# Reading a nanobody interface with a DUF3168 protein

The target is a DUF3168 domain-containing protein from Hyphomicrobiales, possibly a single domain of it. The nanobody's site combines a helical stretch near the target's N-terminus with neighboring loops.

Target sequence: MSAPSHELVGLATARLRTYAPLTALIGANRVFLRVPDEERPPYVAMGEAVTRRSDVTCRRSTTVDLTVHAYSISSNSLQDVRAIADAVATALHDYPLALPTKRLVTLEHHGERVFYDVDGITGHAVVDFAAIIETP

Starting nanobody, the first baseline: EVQLVESGGGLVQAGGSLRLSCAASGFTFRTSNTYWYRQAPGKEREWVAAIDLGGNTYYADSVKGRFTISRDNSKNTVYLQMNSLKPEDTAVYYCNVDPFGAEYFGLSYWGQGTQVTVSS

The two are predicted to dock like this:
Amino acid sequence: MSAPSHELVGLATARLRTYAPLTALIGANRVFLRVPDEERPPYVAMGEAVTRRSDVTCRRSTTVDLTVHAYSISSNSLQDVRAIADAVATALHDYPLALPTKRLVTLEHHGERVFYDVDGITGHAVVDFAAIIETP
Amino acid sequence: EVQLVESGGGLVQAGGSLRLSCAASGFTFRTSNTYWYRQAPGKEREWVAAIDLGGNTYYADSVKGRFTISRDNSKNTVYLQMNSLKPEDTAVYYCNVDPFGAEYFGLSYWGQGTQVTVSS
Repeated sequence: MSAPSHELVGLATARLRTYAPLTALIGANRVFLRVPDEERPPYVAMGEAVTRRSDVTCRRSTTVDLTVHAYSISSNSLQDVRAIADAVATALHDYPLALPTKRLVTLEHHGERVFYDVDGITGHAVVDFAAIIETP
Repeated sequence: EVQLVESGGGLVQAGGSLRLSCAASGFTFRTSNTYWYRQAPGKEREWVAAIDLGGNTYYADSVKGRFTISRDNSKNTVYLQMNSLKPEDTAVYYCNVDPFGAEYFGLSYWGQGTQVTVSS
């Protein structure tokens, strides 16, 4: 029915939108698949979900690399966007998302990069995850 | 075109029940994440309940055990059953949808809202 990456993104989005420590930092309904025009930080945007082929000897599992982006404007530091990134990582790391047609084997936080965007004022975090997903 | 219509709101005494409905046209709830939000006068909108595309359900702590979200795919409708209502549940309730179909991917849709008033 659905590709593994599609199911992963859908359920991760619902998890992030319903995770109280994150919504306390960014507000309700501020996790976007597509960021509205002129939306002001803070918010989270779902990034790419890149499927890697499994070895041909076992075709039951797929690796999906997922990125999640956080944005915040802070006058003096990247502390706000780091806090958002930490909440995103905690929400998803080892979280047992119940995929509709697949089985999530693992979902692991693999690290993040935090920096100012090219405008020099928007704090930006890219939070990396790897998921292993089995087709039954 | 996607349209969402909430219904089922009204005035009810504390301890009572209401069932809200969100009926959709232009997409299928089965392939979507659906959320209920509420907004009381002078307050920020807050999340209440969700059902994801896999059918998993989520509830805010303030409504857990009292509210139940469900989906009827044959009617393309999502429900919010609200039991043991309290005056603090008084708000306009909104249905919000993330469709995951190809031509609607990444767009977010809202209904116009339905008023729930719980009198003490």

All structures and binding outcomes here are computed estimates, and none has been measured. Residues are numbered sequentially along each chain, not by an antibody scheme. Substitutions are always in the nanobody, and target residues are identified as such.

## 1. Y35D and L53S

Should Y35D with L53S be considered a gain-of-binding variant?

Result: No, predicted binding falls sharply. In the baseline, CDR1's Y35 rests on target A14 and R17, and CDR2's L53 covers target G10, L11 and P100. Small polar replacements probably strip away useful packing, but no reliable pose emerges to confirm this.

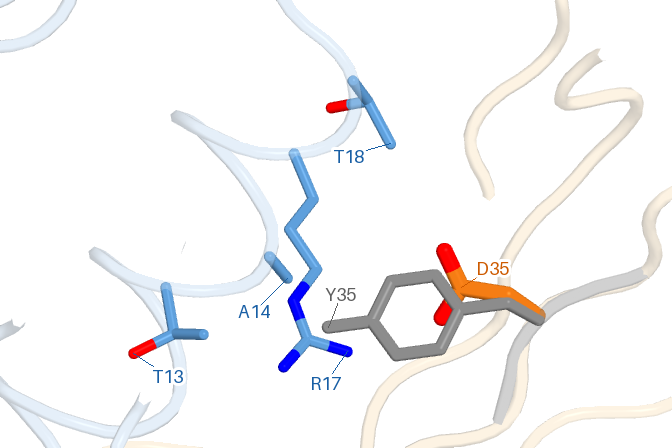
Y35D overlaid on the baseline pose near target A14 and R17, with the old side chain gray, the new one orange and target residues blue. In every panel, a dashed line is a polar contact in that particular model; some don't hold up in repeat predictions, and the text doesn't count them.

## 2. Y35H and G54K

If Y35H and G54K were made, would binding to the target suffer?

Result: Yes, severely, the prediction suggests. Histidine offers target A14 and R17 a smaller ring, while lysine adds bulk and charge where CDR2's G54 grazes target L11 and P100. The complex cannot be modelled confidently, and either change could be responsible.

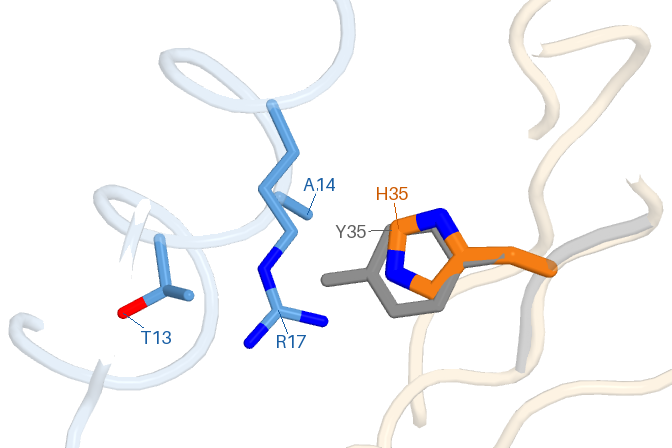
Y35H overlaid on the baseline pose beside target T13, A14 and R17.

## 3. D52S and F100Y

Judge the D52S, F100Y variant: does binding drop?

Result: Yes, it is predicted to drop steeply. CDR2's D52 normally lies against target L11. CDR3's F100 packs against target H6, G10 and L33, and its backbone hydrogen-bonds to that histidine. An added hydroxyl may suit this largely nonpolar patch poorly, though the uncertain pose leaves the cause open.

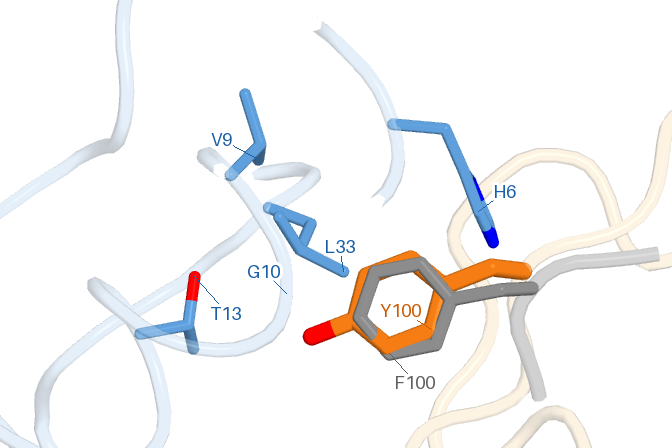
F100Y among target H6, V9, G10 and L33.

## 4. Y35M, L53F, N56L and G106E

Do Y35M, L53F, N56L and G106E make a gain-of-binding variant?

Result: No, the computed loss is large, with no dependable pose. The packing residues at 35 and 53 stay hydrophobic but change shape. Leucine cannot reproduce the hydrogen bond from CDR2's N56 to the target's A98 backbone, and CDR3 gains a charge near target L33 and R34.

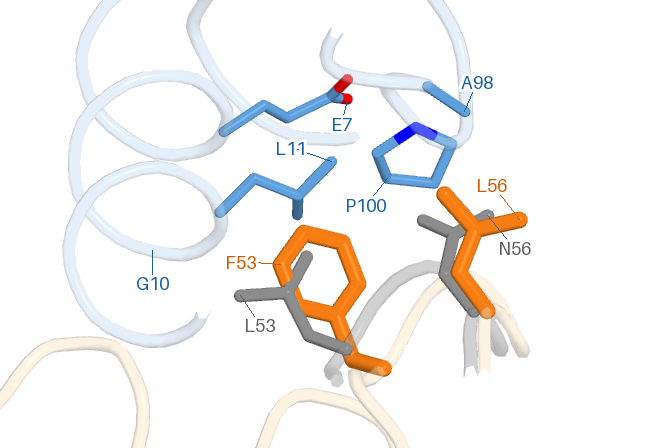
L53F and N56L overlaid on the baseline pose near target L11, A98 and P100.

## 5. D52I and D98Y

If D52I and D98Y were made, would binding suffer?

Result: Yes, it is expected to suffer badly. CDR3's D98 forms a salt bridge with target R17, which neutral tyrosine cannot replace, and isoleucine alters the contact with target L11. The missing charge is a plausible cause, but no trustworthy pose is available.

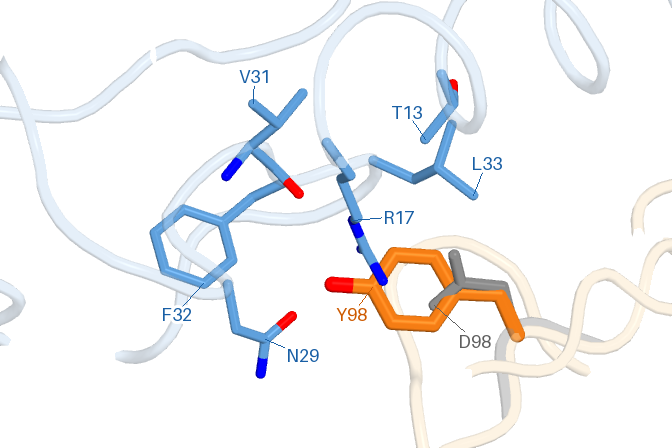
D98Y overlaid on the baseline pose near target T13, R17 and L33.

## 6. Y35T and F100V

Judge the Y35T, F100V variant: does binding drop?

Result: Yes, modelled binding drops a long way. T35 no longer reaches target A14 or R17. V100 still meets target H6 and G10, but loses target L33 and the backbone hydrogen bond. N56 also releases target A98. The smaller side chains seem unable to span what the rings covered.

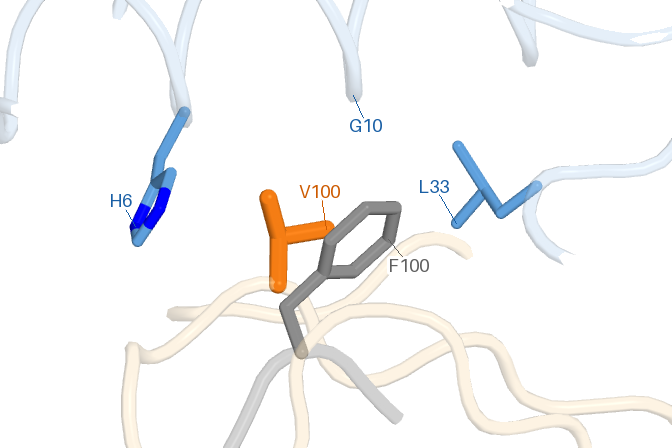
F100V beside target H6, G10 and L33.

## 7. Y35R, D52N, G54L and F100L

Should Y35R, D52N, G54L and F100L together be considered a gain-of-binding variant?

Result: No, predicted binding is far weaker. Arginine would bring like charge toward target R17, CDR2 loses a charge and gains bulk near target L11, and position 100 loses its ring. Without a credible pose, these effects cannot be ranked.

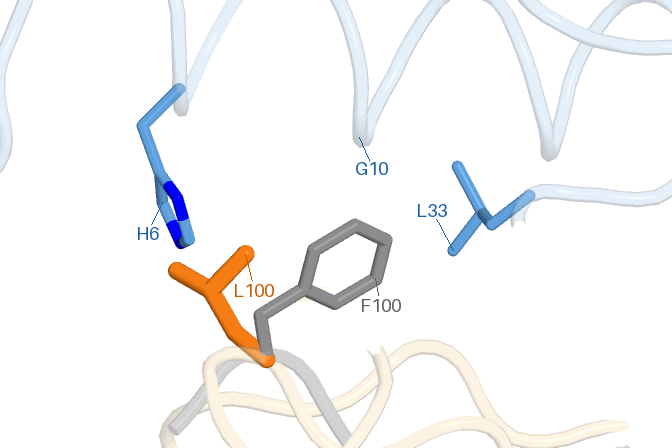
F100L overlaid on the baseline pose near target H6, G10 and L33.

## 8. G55A, G101D, Y104H and L107E

If G55A, G101D, Y104H and L107E were made, would binding suffer?

Result: No, it is predicted to improve, and this variant becomes the baseline. Position 55 is in CDR2 and the others in CDR3. Only L107 previously brushed the target, at R34, and none of the replacements makes steady contact.

Elsewhere, L53 gains packing with target E7, D98 with target L33, and F100 with target V9 in place of H6. Framework Y37 leaves target A28, and N56 loses its hydrogen bond. The loops may settle differently, but no single substitution can take the credit.

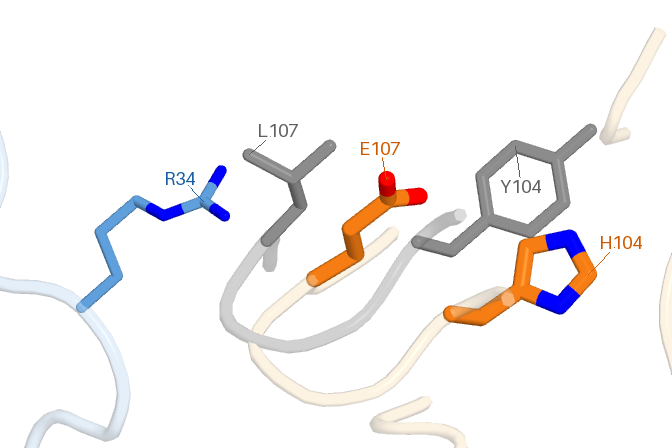
L107E and Y104H with target R34.

## 9. N33F and D98Q

Judge the N33F, D98Q variant: does binding drop?

Result: Yes, the predicted drop is large. In CDR1, F33 trades a hydrogen bond to the target's G10 backbone for packing on target L11 and A14. Q98 hydrogen-bonds to that backbone and to target R17, but the salt bridge is gone. The pose shifts, pulling D52 off target L11 and L53 off target E7 and G10. The new contacts apparently fail to compensate.

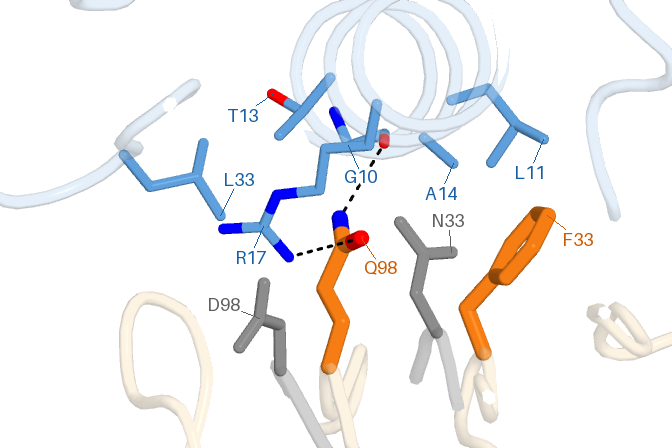
D98Q and N33F near target G10, L11, A14 and R17.

## 10. T28S and S32A

Should T28S with S32A be considered a gain-of-binding variant?

Result: Yes, it gains predicted binding and becomes the baseline. Neither CDR1 position contacts the target steadily, before or after. Y37 recovers target A28, N56 regains its bond to target A98, and CDR2's Y58 adds target A14, while L53 leaves target E7. Trimming these side chains may help indirectly, through loop shape.

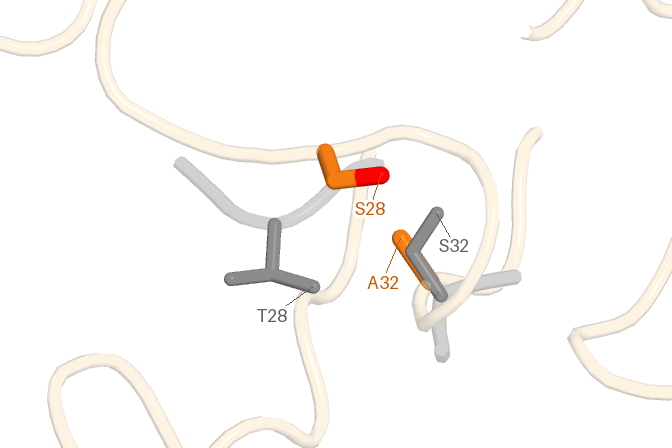
T28S and S32A, with no target residue close enough to draw.

## 11. T31S and D52E

If T31S and D52E were made, would binding suffer?

Result: Yes, computed binding suffers heavily. CDR1 position 31 stays clear of the target, and E52 still packs against target L11, yet the contacts just gained by Y37, N56 and Y58 vanish. Glutamate keeps the charge but is longer, suggesting that exact fit matters at 52, although T31S may contribute.

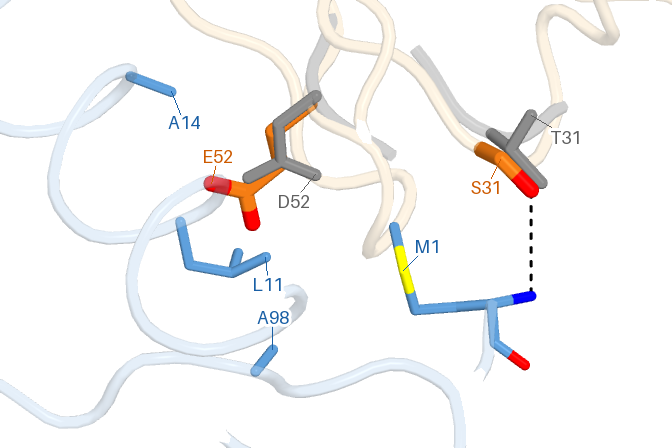
D52E and T31S, with target L11, A14 and A98.

## 12. F29L and P99I

Judge the F29L, P99I variant: does binding drop?

Result: No, predicted binding climbs, and both substitutions join the baseline. Neither position holds a target contact, old or new. However, Y37 now hydrogen-bonds to target R17, and the backbone of CDR3's F105 bonds to target R34. Removing proline's constraint between D98 and F100 may let CDR3 adjust, but its effect is not separated from that of F29L in CDR1.

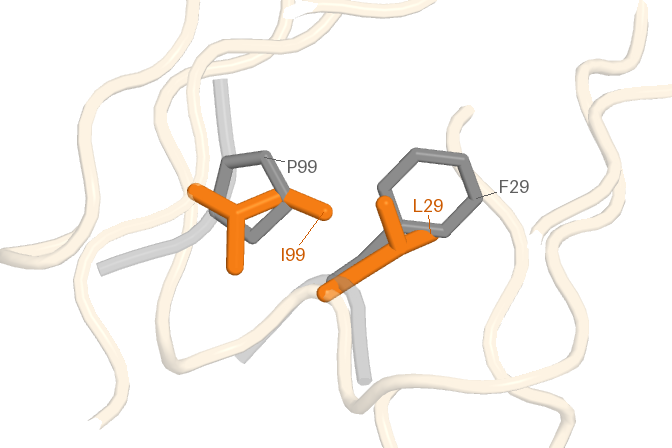
F29L and P99I, with no target residue within drawing range.

## 13. N56D and Y58W

Is N56D with Y58W a gain-of-binding variant?

Result: No, it loses predicted binding. Aspartate lacks asparagine's hydrogen-bond donor and only skims target A98. W58 keeps target T18 but exchanges target A14 for R15 and Y95, while F100 loses its bond to target H6. A larger ring does not necessarily mean a better fit.

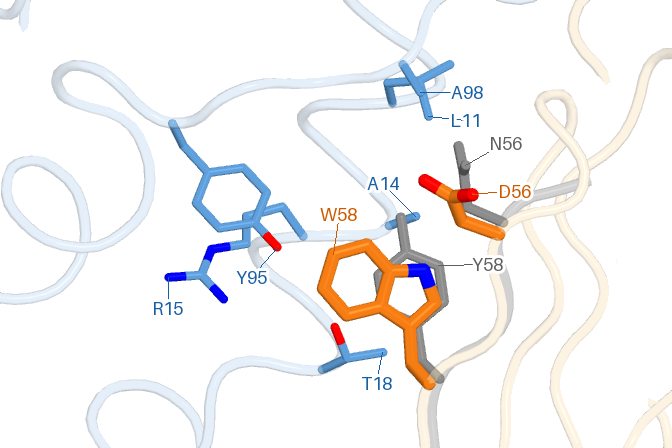
Y58W and N56D near target A14, R15, T18, Y95 and A98.

## 14. R30S and E107V

If R30S and E107V were made, would binding suffer?

Result: No, it is expected to hold about steady, and the baseline is retained. CDR1 position 30 makes no lasting contact, and either residue at 107 only grazes target R34. Neither charge appears essential.

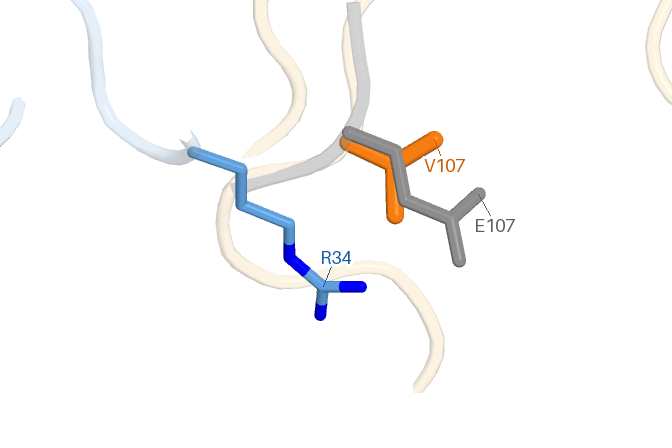
E107V beside target R34.

## 15. Y58T, N96L, F100A and G106K

Judge the Y58T, N96L, F100A, G106K variant: does binding drop?

Result: Yes, modelled binding plunges. T58 loses target A14 and T18, L96 loses the hydrogen bond that CDR3's N96 makes to target R17, and A100 loses every steady contact. The pose shifts, and K106 bonds to the backbone of target L104, away from the original site. Too many anchors have probably gone at once.

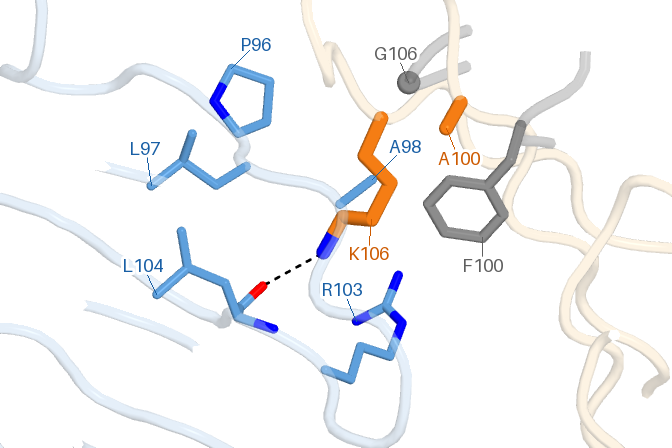
F100A and G106K, with the old binder overlaid on the new pose near target A98, R103 and L104.

## 16. D52T, L53F, Y58R and N96G

Should D52T, L53F, Y58R and N96G together be considered a gain-of-binding variant?

Result: No, the predicted loss is severe. T52 keeps target L11, F53 adds target E7, and E107 even forms a salt bridge with target R34. But R58 makes only glancing contacts, G96 and Y37 no longer bond to target R17, and F100 loses target H6 and V9. Those losses seem to outweigh the additions.

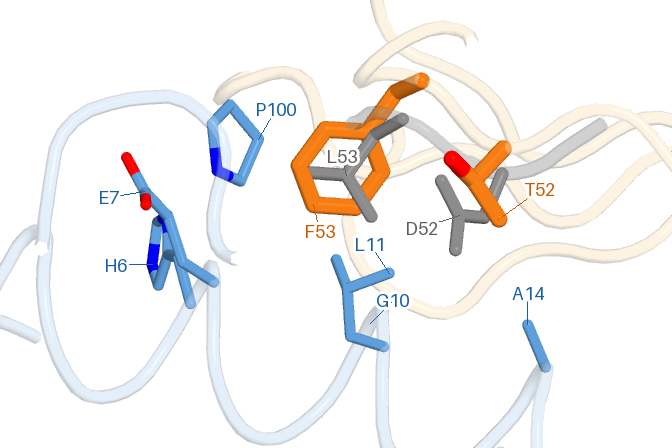
L53F and D52T near target E7, G10, L11 and P100.

## 17. L53R and G106S

If L53R and G106S were made, would binding suffer?

Result: Yes, greatly, by prediction. R53 gives up leucine's packing on target G10, L11 and P100 for faint contacts, while position 106 remains peripheral. F100 and F105 both leave target V9, and F100's bond to target H6 breaks. A long, charged side chain seems a poor match for leucine's nonpolar patch.

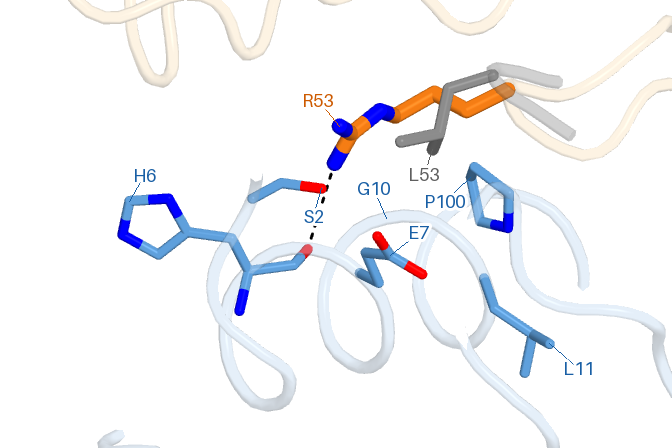
L53R near target E7, G10, L11 and P100.

## 18. D52N and G54D

Judge the D52N, G54D variant: does binding drop?

Result: Yes, computed binding drops sharply. N52 merely brushes target L11 and A14, while D54 presses against target L11 and A98, which glycine only skirted. N56 and Y58 lose their contacts. Moving the charge and adding a side chain at 54 may unseat CDR2.

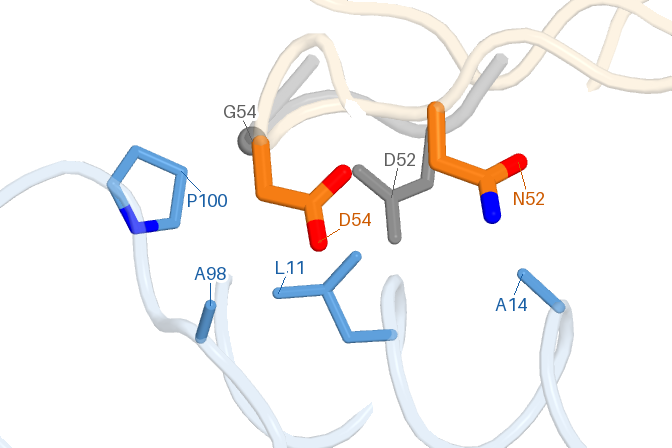
G54D and D52N near target L11, A14, A98 and P100.

## The resulting design

The best design is variant 12, carrying T28S, F29L, S32A, G55A, P99I, G101D, Y104H and L107E. It has a confidently modelled interface and is predicted to bind far better than the start.

Final sequence: EVQLVESGGGLVQAGGSLRLSCAASGFSLRTANTYWYRQAPGKEREWVAAIDLGANTYYADSVKGRFTISRDNSKNTVYLQMNSLKPEDTAVYYCNVDIFDAEHFGESYWGQGTQVTVSS

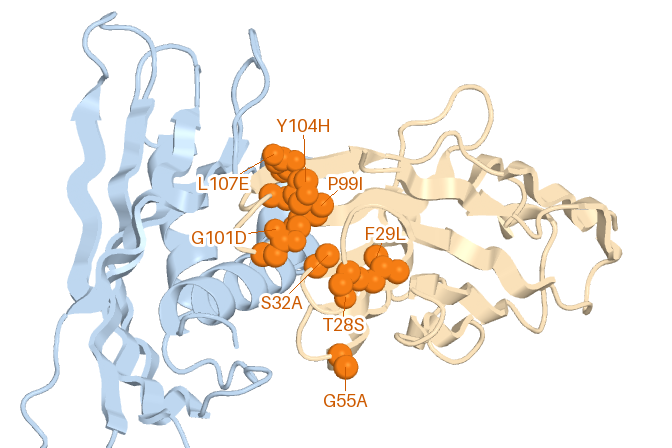
The final complex, with the target pale blue, the nanobody pale orange and side chains that differ from the start as orange spheres.

## What this target wants

The predictions favor nonpolar cover along the target's helix: phenylalanine at 100 over target V9, G10 and L33, leucine at 53 over target G10, L11 and P100, and tyrosines at 35 and 58 around target A14, R17 and T18. F105 and framework W47 and W110 extend the packing.

They also favor polar partners for target R17, namely D98's negative charge and hydrogen bonds from N96 and Y37. N33 and N56 bond to the target backbone, though N56's bond is absent in one improved variant. Near target L11, the preferred arrangement is aspartate at 52 and glycine at 54.

Avoid shrinking the aromatic anchors, neutralizing D98, adding charge at 53 or 54, or assuming that similar side chains are interchangeable. Because substitutions always come in groups, these preferences are inferences. Every predicted gain comes from changing loop positions with little or no target contact while leaving the interface side chains in place.